The target is a HypC/HybG/HupF family hydrogenase formation chaperone from an unclassified Cellulomonas. The site lies mainly on its β-strands and nearby loops, a surface that mixes charged and hydrophobic side chains.

The target sequence is: MCLGEVGRVVELRRGGWARVHTADRTVAVSLVTLDAPVEVGDWVVMHAGFALDRLSVAEAQDALALRAGLSPAATAAPRTPLEGSA

The starting binder is an antibody Fv: VH: QVQLQQSAAELARPGASVKMSCKASGYTSTSTAIHWVKQRPGQGLEWIGYIAPADGFTEYNQNFKDKTTLTADKSSSTAYMQLNSLTSEDSAVYYCARDDATSDGEYWGQGTLVTVSA VL: DIVLTQSPASLAVSLGQRATISCRASESEEDGGINLSNWFQQTPGQPPKLLIYGASNRASGVPARFSGSGSGTDFSLNIHPMEEDDTAMYFCQQFGVDPYTFGGGTKLEIK

Structure prediction before any mutation:
């Protein structure tokens, strides 16, 4: 699912638009594809100028870590459950 | 009613720094950014950057990143812009502005004139 | 950076006639923010005032004689009929990608 960029909403604009900060830039995206209101500080995944989905803080941290290559071994897909090891 | 009140005009020498302010009043939301815009006399508008007062996030136009510093004080609803290493090219009116997505309003301060003179 | 080219740089229009100002973007936004163009009016000694947002939507309190159109890279502002209070500078703006950029401005005056 997450082939798009992950970013944090830094500004809401009229007409259903938001400014979203990614790792290296801030861009405008349309919120028209989301079912629920967005607030400044929310995380989204976006592609082609649209916000595709909202992410929880935990989901955003995981997505950013995956993109940075920092946690694939810690969450090895074939066998390691995440919540049972806390 | 939302108003943005900017600080008084500044007269400075080349190489000096100035710090100007933009105080919001009548404004009940802290979730929108304060943008800064430069306008040289009789000329167009240049976007400098913005600051999100809620968490202090800033974004700068690359042309201004070494020239400017944006800060904010949430307790006083005031944003600040400092201009460094002034040259004659920095002589301009500087505006602060915000867009209130919930009230359909865009609000601008009255501008702060900076004059750099040898 | 997206360069916005306004034309003409100066325009004189008789009262009651139509004024048309054009804005051309050097490229579309990278992620498809096509209708992210605004138009501002500025009278001397005053800050800019938003007229049109999203290429074609009038801001609150803006008279119906102001209209905007366009998409992609080409946008225009129309003022019809021209009135004395419309003498001002006009700027287009994009906010789709950093940095936000403005057109160079068009001075509009009564002929």
């Amino acid at each position: 699912m997450c082939l798009g960029e992950v970013g944090r909403v830094v500004e809401l604009r009229r007409g259903g638009w938001a400014r979203v900060h990614t790792a290296d830039r801030t861009v405008a995206v349309s919120l028209v594809t989301l079912d629920a209101p967005v607030e400044v500080g929310d995380w989204v995944v976006m592609h082609a100028g649209f916000a595709l989905d909202r992410l929880s803080v935990a989901e955003a941290q995981d997505a950013l870590a995956l993109r940075a290559g920092l946690s694939p071994a810690a969450t090895a897909a074939p066998r390691t459950p995440l919540e049972g090891s806390a | 009613q939302v108003q943005l009140q900017q600080s008084a005009a500044e007269l400075a020498r080349p190489g000096a720094s100035v710090k100007m302010s933009c105080k919001a009043s009548g404004y009940t939301s802290t979730s929108t950014a304060i943008h800064w815009v430069k306008q040289r006399p009789g000329q167009g508008l240049e976007w400098i950057g913005y600051i999100a007062p809620a968490d202090g996030f800033t974004e700068y136009n690359q042309n201004f990143k070494d020239k400017t510093t944006l800060t904010a004080d949430k307790s006083s609803s005031t944003a600040y812009m400092q201009l460094n290493s002034l040259t004659s090219e920095d002589s301009a009116v500087y505006y602060c502005a915000r867009d209130d997505a919930t009230s359909d309003g865009e609000y601008w301060g009255q501008g702060t004139l900076v004059t750099v003179s040898a | 950076d997206i360069v916005l080219t306004q034309s003409p740089a100066s325009l004189a229009v008789s009262l009651g006639q139509r004024a048309t100002i054009s804005c051309r973007a050097s490229e579309s936004e990278e992620d498809g923010g096509i209708n992210l163009s605004n138009w501002f009016q500025q009278t001397p000694g005053q800050p800019p005032k938003l007229l049109i947002y999203g290429a074609s939507n009038r801001a609150s309190g803006v008279p119906a004689r102001f209209s905007g159109s366009g998409s992609g890279t080409d946008f225009s502002l129309n003022i019809h009929p021209m009135e004395e209070d419309d003498t001002a500078m006009y700027f287009c703006q994009q906010f789709g990608v950093d940095p936000y950029t403005f057109g160079g401005g068009t001075k509009l005056e009564i002929k």

Residues are numbered sequentially along each chain, not by an antibody convention. Nothing here is measured; all structures and outcomes are computed predictions. The starting design, which serves as the first lead, has no reliable placement on the target.

The first mutant changes heavy-chain aspartate 99 to proline, light-chain glycine 32 to serine and light-chain tyrosine 53 to leucine, in CDR-H3, CDR-L1 and the framework respectively. The combination is predicted to diminish binding. Neither design docks convincingly, so contacts offer no explanation.

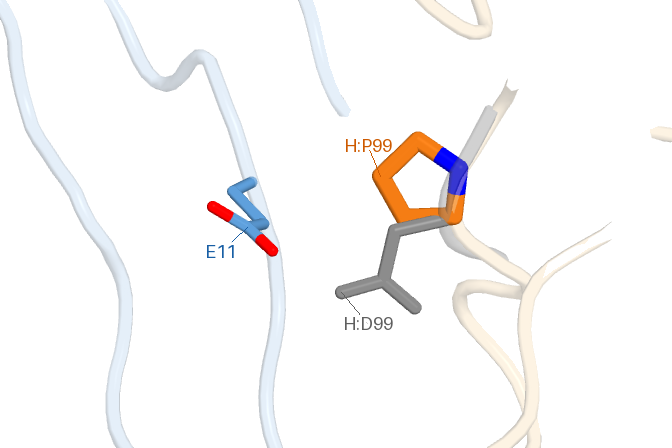
Heavy-chain aspartate 99 to proline near target Glu11, with the old binder laid onto the new pose, the old side chain gray, the new one orange and the target blue. Each close-up shows one of several predicted models, with close polar atoms joined by dashes; the text follows the consensus of the predictions, so the two can differ.

Again from the starting design, heavy-chain serine 31 to lysine in CDR-H1 is paired with light-chain glycine 32 to leucine. This mutant is predicted to boost binding and becomes the current lead. A defined pose emerges, with heavy-chain Lys31 forming a salt bridge to target Glu39 and light-chain Leu32 making no consistent contact. The charge pair may help orient the antibody, although neither mutation is tested alone.

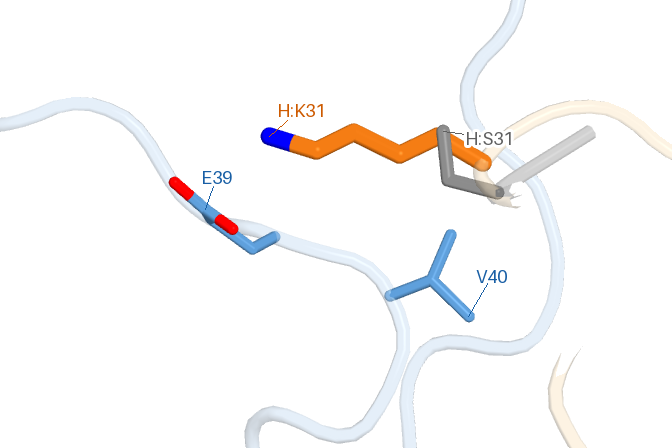
Heavy-chain serine 31 to lysine, with target Glu39 and Val40.

In CDR-H2, mutating heavy-chain aspartate 55 to asparagine alters a residue that pairs with target Arg8. The mutation is predicted to diminish binding, and the pose becomes uncertain. Asparagine keeps roughly the shape of aspartate but lacks its charge, suggesting that the salt bridge matters.

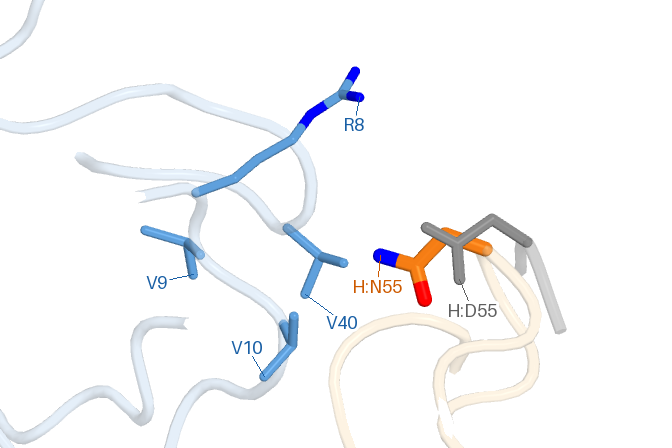
Heavy-chain aspartate 55 to asparagine, with target Arg8, Val10 and Val40.

Light-chain tyrosine 53 to isoleucine replaces a framework ring resting against target Arg14. Predicted binding diminishes, and no dependable pose remains. A flat ring probably supports the arginine better than a branched aliphatic group does.

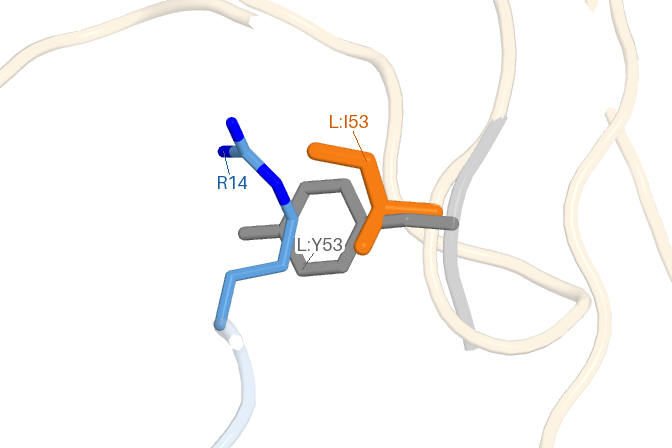
Light-chain tyrosine 53 to isoleucine beside target Arg14, with the mutant laid onto the earlier pose.

The partners of target Arg8 and Arg14 then change together, through heavy-chain aspartate 55 to asparagine and light-chain tyrosine 53 to phenylalanine. The pair is predicted to diminish binding, leaving the placement unresolved. Since the asparagine is unfavorable alone, the phenylalanine need not be responsible.

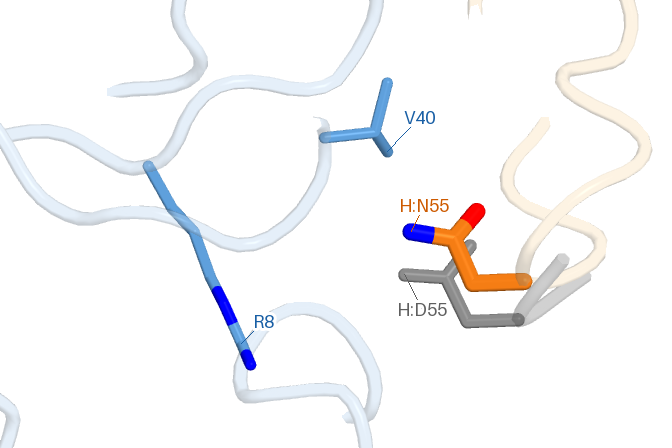
Heavy-chain aspartate 55 to asparagine, with target Arg8 and Val40.

The next mutant combines heavy-chain phenylalanine 57 to leucine with light-chain tyrosine 53 to phenylalanine and aspartate 98 to tyrosine. The original residues respectively cover target Val10 and His21, touch Arg14 and pair with Arg19. Binding is predicted to diminish sharply, with no trustworthy pose. Losing the CDR-H2 ring or adding bulk to CDR-L3 could contribute, but the effects cannot be separated.

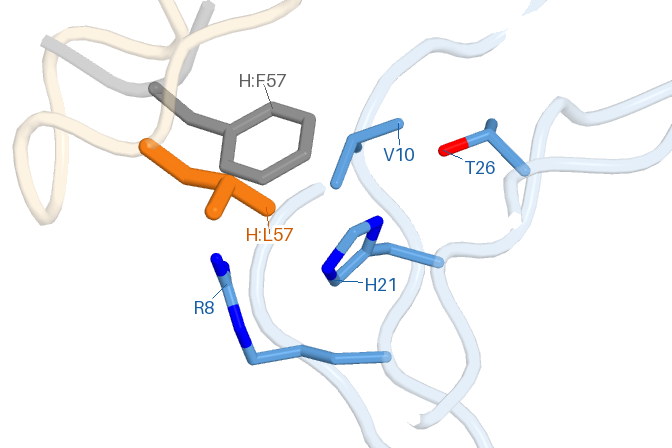
Heavy-chain phenylalanine 57 to leucine among target Arg8, Val10, His21 and Thr26.

Heavy-chain aspartate 99 to phenylalanine and alanine 101 to lysine both affect CDR-H3, where the aspartate bridges to target Arg13 and Arg14 and the alanine touches Leu12 and Arg13. These mutations are predicted to diminish binding. The antibody no longer settles in a clear position, plausibly because salt bridges go unreplaced while a positive charge arrives beside two arginines.

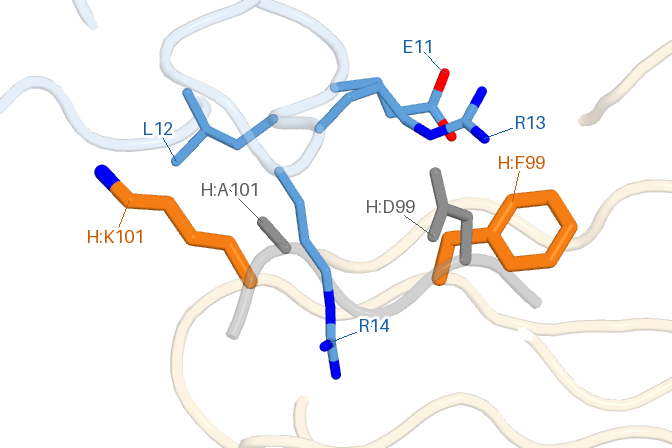
Heavy-chain aspartate 99 to phenylalanine and alanine 101 to lysine, with target Glu11 through Arg14.

In CDR-L3, light-chain glycine 96 to serine, aspartate 98 to serine and tyrosine 100 to aspartate are introduced together. The glycine grazes target Arg19 and Ala28, the original aspartate pairs with Arg19, and the tyrosine hydrogen-bonds to Glu11 and Arg19. The set is predicted to boost binding and is carried forward. Light-chain Asp100 takes over the Arg19 salt bridge, while Ser96 and Ser98 form backbone-to-backbone hydrogen bonds with target Ala28 and Thr26. Moving the charge may let the loop align with this strand without giving up the arginine.

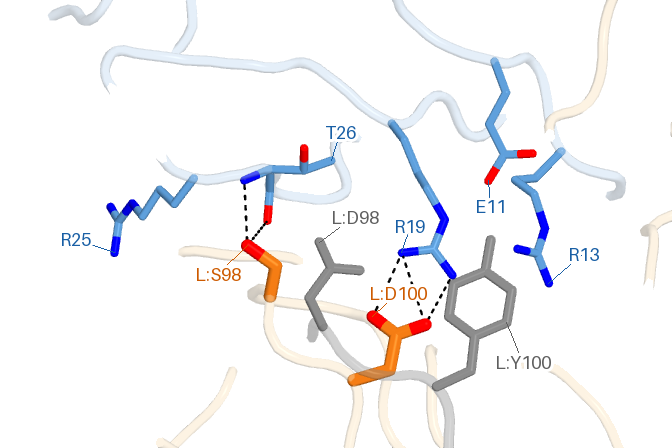
Light-chain tyrosine 100 to aspartate and aspartate 98 to serine, with target Glu11, Arg19 and Thr26.

Light-chain leucine 36 to phenylalanine changes a CDR-L1 residue lying against target Trp17 and Ala28. On its own it is predicted to boost binding, and it joins the current lead. The ring keeps both contacts and reaches target Val29, while light-chain Ile34 now meets target Gly49 and Phe50. Fuller hydrophobic packing apparently outweighs a lost salt bridge between heavy-chain Glu106 and target Arg14.

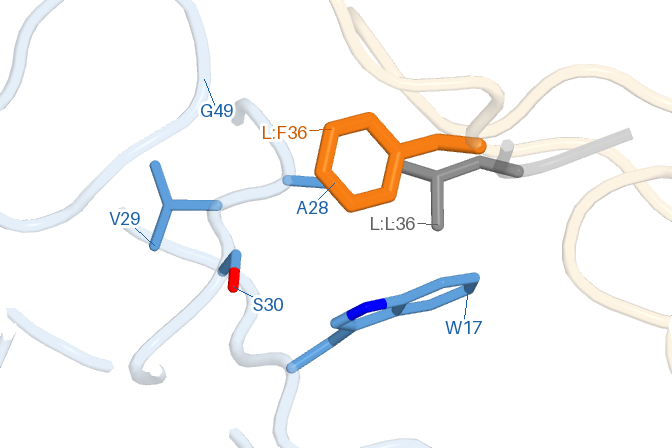
Light-chain leucine 36 to phenylalanine, with target Trp17, Ala28 and Val29.

Heavy-chain aspartate 99 to valine is next combined with light-chain isoleucine 34 to aspartate. The original aspartate holds both the side chain and backbone of target Arg14, and the isoleucine covers Gly49 and Phe50. Diminished binding is predicted. Heavy-chain Val99 only packs against target Arg13, and light-chain Asp34 finds no lasting partner. Each seems mismatched, one nonpolar among charges and the other charged beside a hydrophobic patch.

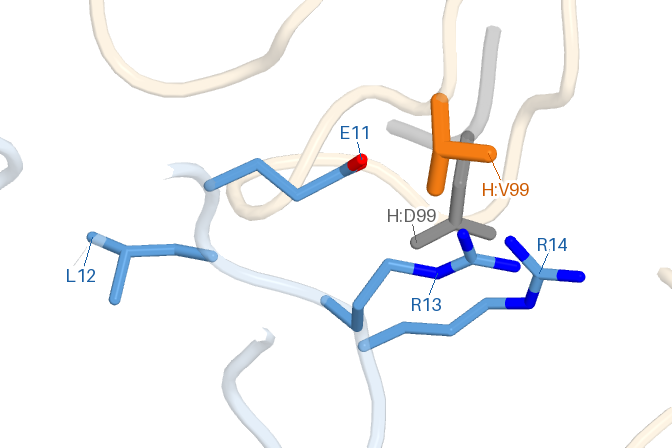
Heavy-chain aspartate 99 to valine, with target Glu11 through Arg14.

Another mutant carries heavy-chain alanine 52 to valine with light-chain aspartate 31 to isoleucine and valine 97 to glycine. The alanine skims target Val10, the aspartate skims Ala48 and Gly49, and the original valine rests on Arg25 and Val27. Together they are predicted to diminish binding. Light-chain Ile31 gains packing with target Gly49 and Phe50, but light-chain Gly97 gives up the valine's contacts, and heavy-chain Lys31 and Ala33 lose backbone hydrogen bonds to target Leu12 and Glu11. Those losses probably outweigh the gain.

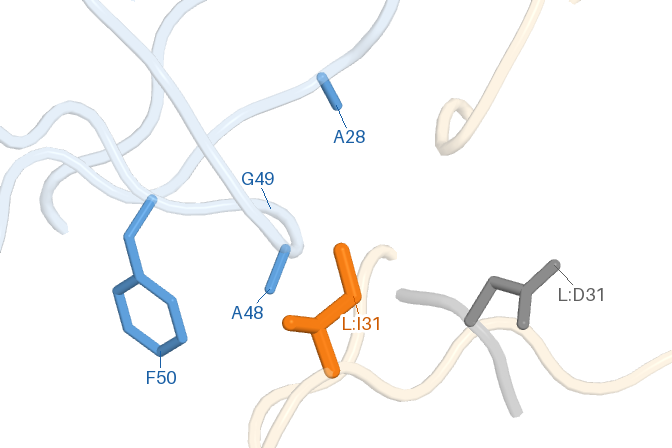
Light-chain aspartate 31 to isoleucine near target Ala48, Gly49 and Phe50, with the old binder laid onto the new pose.

Heavy-chain alanine 52 to valine and light-chain valine 97 to glycine recur, now with light-chain isoleucine 34 to aspartate at the contact with target Gly49 and Phe50. This version is also predicted to diminish binding. The pose shifts, both light-chain positions lose their packing, and the same CDR-H1 hydrogen bonds disappear. The repetition hints that the shared mutations contribute, without distinguishing between them.

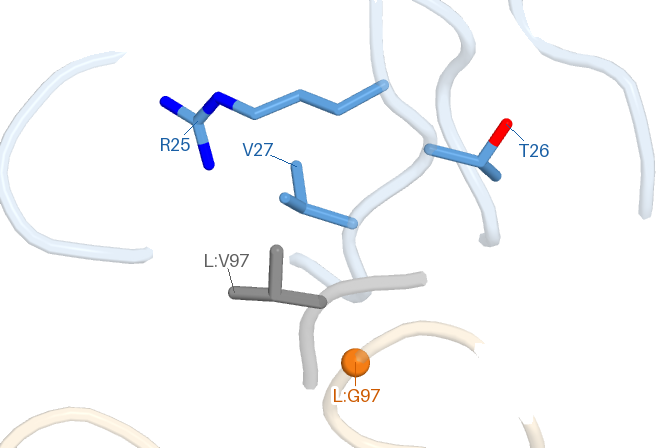
Light-chain valine 97 to glycine, with target Arg25, Thr26 and Val27.

Heavy-chain aspartate 99 to arginine reverses the charge facing target Arg13 and Arg14. It comes with light-chain tyrosine 53 to phenylalanine, against target Arg14, and glycine 54 to serine, at the fringe of Trp17. Predicted binding is essentially unchanged, and the current lead stays. In a shifted pose, heavy-chain Arg99 pairs with target Glu11 but approaches the like-charged Arg19, while light-chain Ser54 hydrogen-bonds to target Arg13. New polar contacts appear to offset those lost.

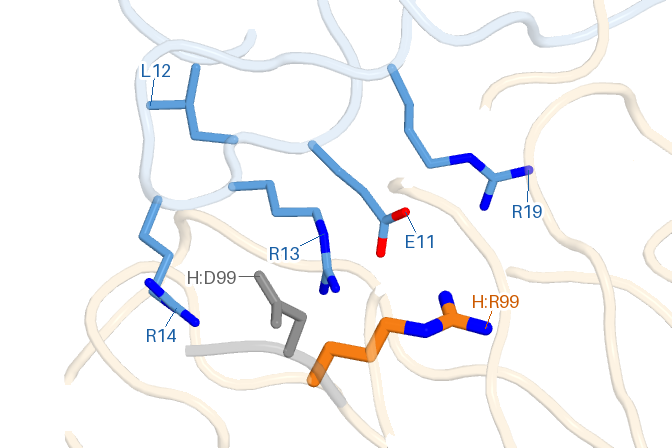
Heavy-chain aspartate 99 to arginine, with target Glu11, Arg13, Arg14 and Arg19.

Heavy-chain phenylalanine 57 to leucine returns alongside light-chain phenylalanine 36 to isoleucine and aspartate 100 to proline. The first ring covers target Val10 and His21, the second lies against Trp17, Ala28 and Val29, and the aspartate pairs with Arg19. This mutant is predicted to diminish binding greatly. Heavy-chain Leu57 retains only target His21, light-chain Ile36 only target Trp17, and light-chain Pro100 hardly reaches target Arg19. Thinner packing at two sites probably compounds the loss of the salt bridge.

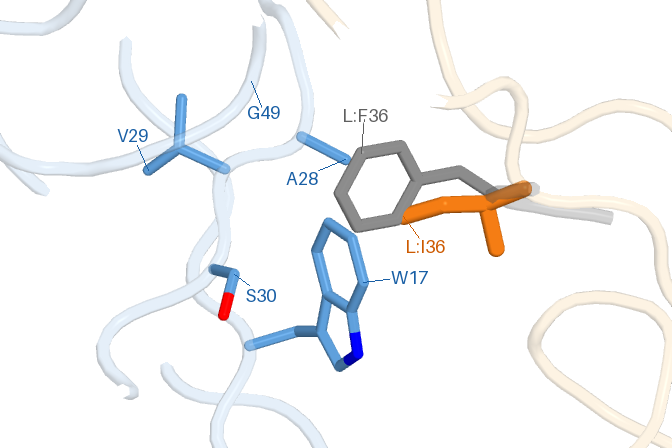
Light-chain phenylalanine 36 to isoleucine, with target Trp17, Ala28 and Val29.

Heavy-chain glutamate 106 to aspartate shortens a CDR-H3 side chain that only brushes target Arg13 and Arg14. It is predicted to leave binding about the same and is not retained. The aspartate remains marginally near Arg14, consistent with a peripheral position that accepts either acid.

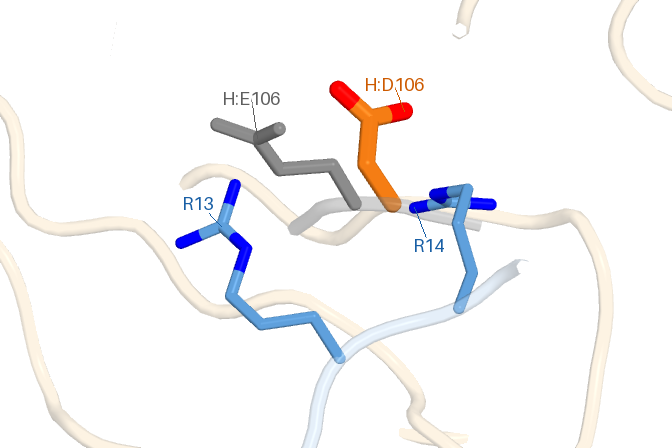
Heavy-chain glutamate 106 to aspartate, with target Arg13 and Arg14.

Heavy-chain proline 53 to isoleucine alters a CDR-H2 residue with no persistent target contact. The mutation is predicted to diminish binding. Isoleucine makes no steady contact either, yet interactions elsewhere disappear, including the hydrogen bond from heavy-chain Ala33 to target Glu11. Proline may act indirectly, by restraining the loop's shape.

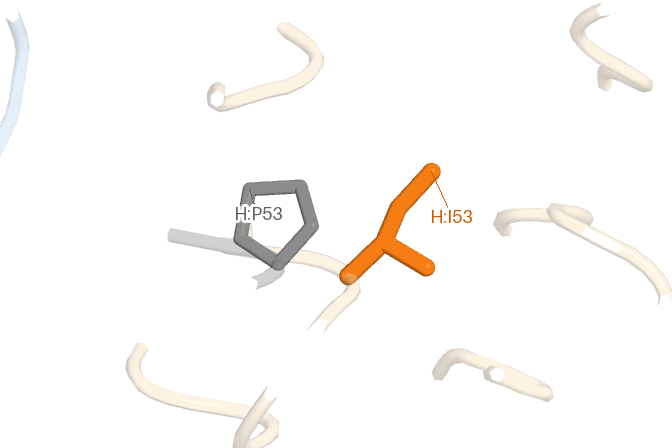
Heavy-chain proline 53 to isoleucine, with no target residue near enough to draw.

Heavy-chain alanine 54 to leucine, alanine 101 to valine and glutamate 106 to aspartate are then combined. The first alanine scarcely reaches target Val40, the second touches Leu12 and Arg13, and the glutamate skirts Arg13 and Arg14. A boost in binding is predicted, making this the current lead. Heavy-chain Leu54 now packs against target Val40, heavy-chain Val101 keeps the alanine's partners, and Asp106 stays peripheral. Because the aspartate makes little difference alone, the larger hydrophobic side chains are the likelier cause.

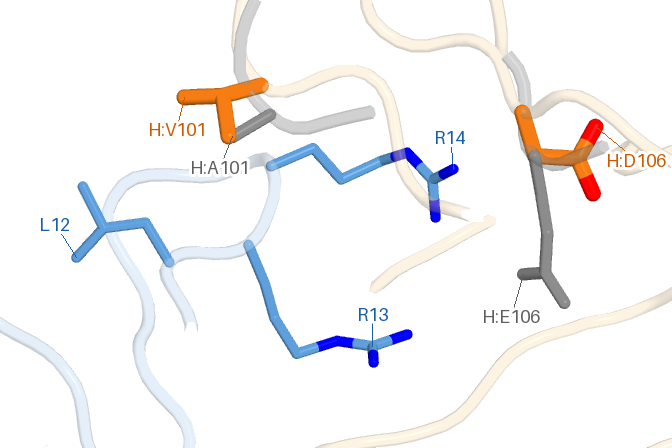
Heavy-chain alanine 101 to valine and glutamate 106 to aspartate, with target Leu12, Arg13 and Arg14.

Heavy-chain threonine 28 to asparagine is joined by light-chain aspartate 31 to isoleucine and proline 99 to serine, at three loop positions without regular target contact. Predicted binding diminishes steeply. The pose moves, light-chain Ile31 settles against target Trp17, and heavy-chain Lys31 and Ala33 lose their hydrogen bonds to target Leu12 and Glu11. Direct contacts explain little here, though removing the proline may reshape CDR-L3.

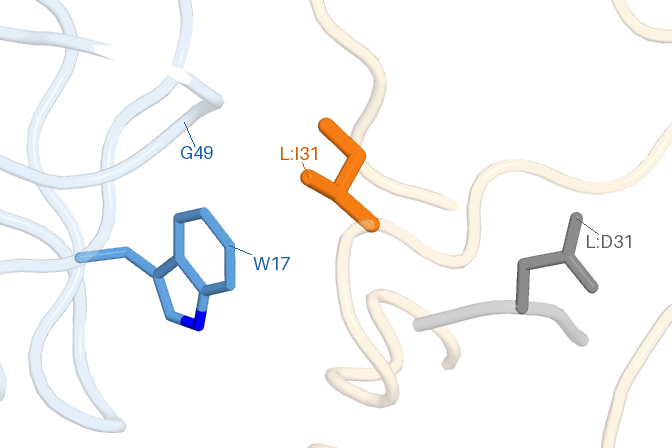
Light-chain aspartate 31 to isoleucine near target Trp17 and Gly49, with the old binder laid onto the new pose.

The best design overall is therefore the lead that acquires heavy-chain Leu54, Val101 and Asp106. It also carries heavy-chain Lys31 and light-chain Leu32, Phe36, Ser96, Ser98 and Asp100. Its interface is modelled confidently, and its predicted binding far exceeds that of the starting design.

Its sequence is: VH: QVQLQQSAAELARPGASVKMSCKASGYTSTKTAIHWVKQRPGQGLEWIGYIAPLDGFTEYNQNFKDKTTLTADKSSSTAYMQLNSLTSEDSAVYYCARDDVTSDGDYWGQGTLVTVSA VL: DIVLTQSPASLAVSLGQRATISCRASESEEDLGINFSNWFQQTPGQPPKLLIYGASNRASGVPARFSGSGSGTDFSLNIHPMEEDDTAMYFCQQFSVSPDTFGGGTKLEIK

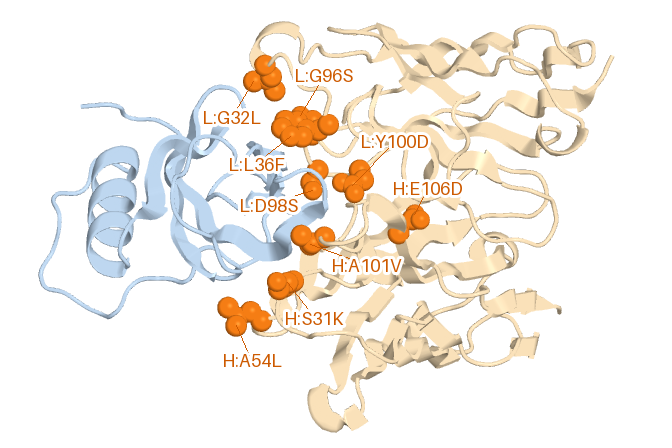
The whole final complex, with the target pale blue, the binder pale orange and the side chains that differ from the start as orange spheres.

The predictions favor a binder that meets this target's arginines with acids: heavy-chain Asp55 for target Arg8, heavy-chain Asp99 for Arg13 and Arg14, and light-chain Asp100 for Arg19. They favor aromatic rings at light-chain position 36, over target Trp17, Ala28 and Val29, at light-chain position 53, against Arg14, and probably at heavy-chain position 57, over Val10 and His21. Aliphatic side chains at heavy-chain positions 54 and 101 and light-chain positions 34 and 97 extend the packing, while backbone hydrogen bonds tie CDR-H1 to target Glu11 and Leu12 and CDR-L3 to target Thr26 and Ala28. The same predictions disfavor removing a salt bridge without a substitute, trading those rings for aliphatic groups, placing a charge beside target Phe50, and replacing loop prolines merely because they make no contact, although several of these cautions rest on combined mutations.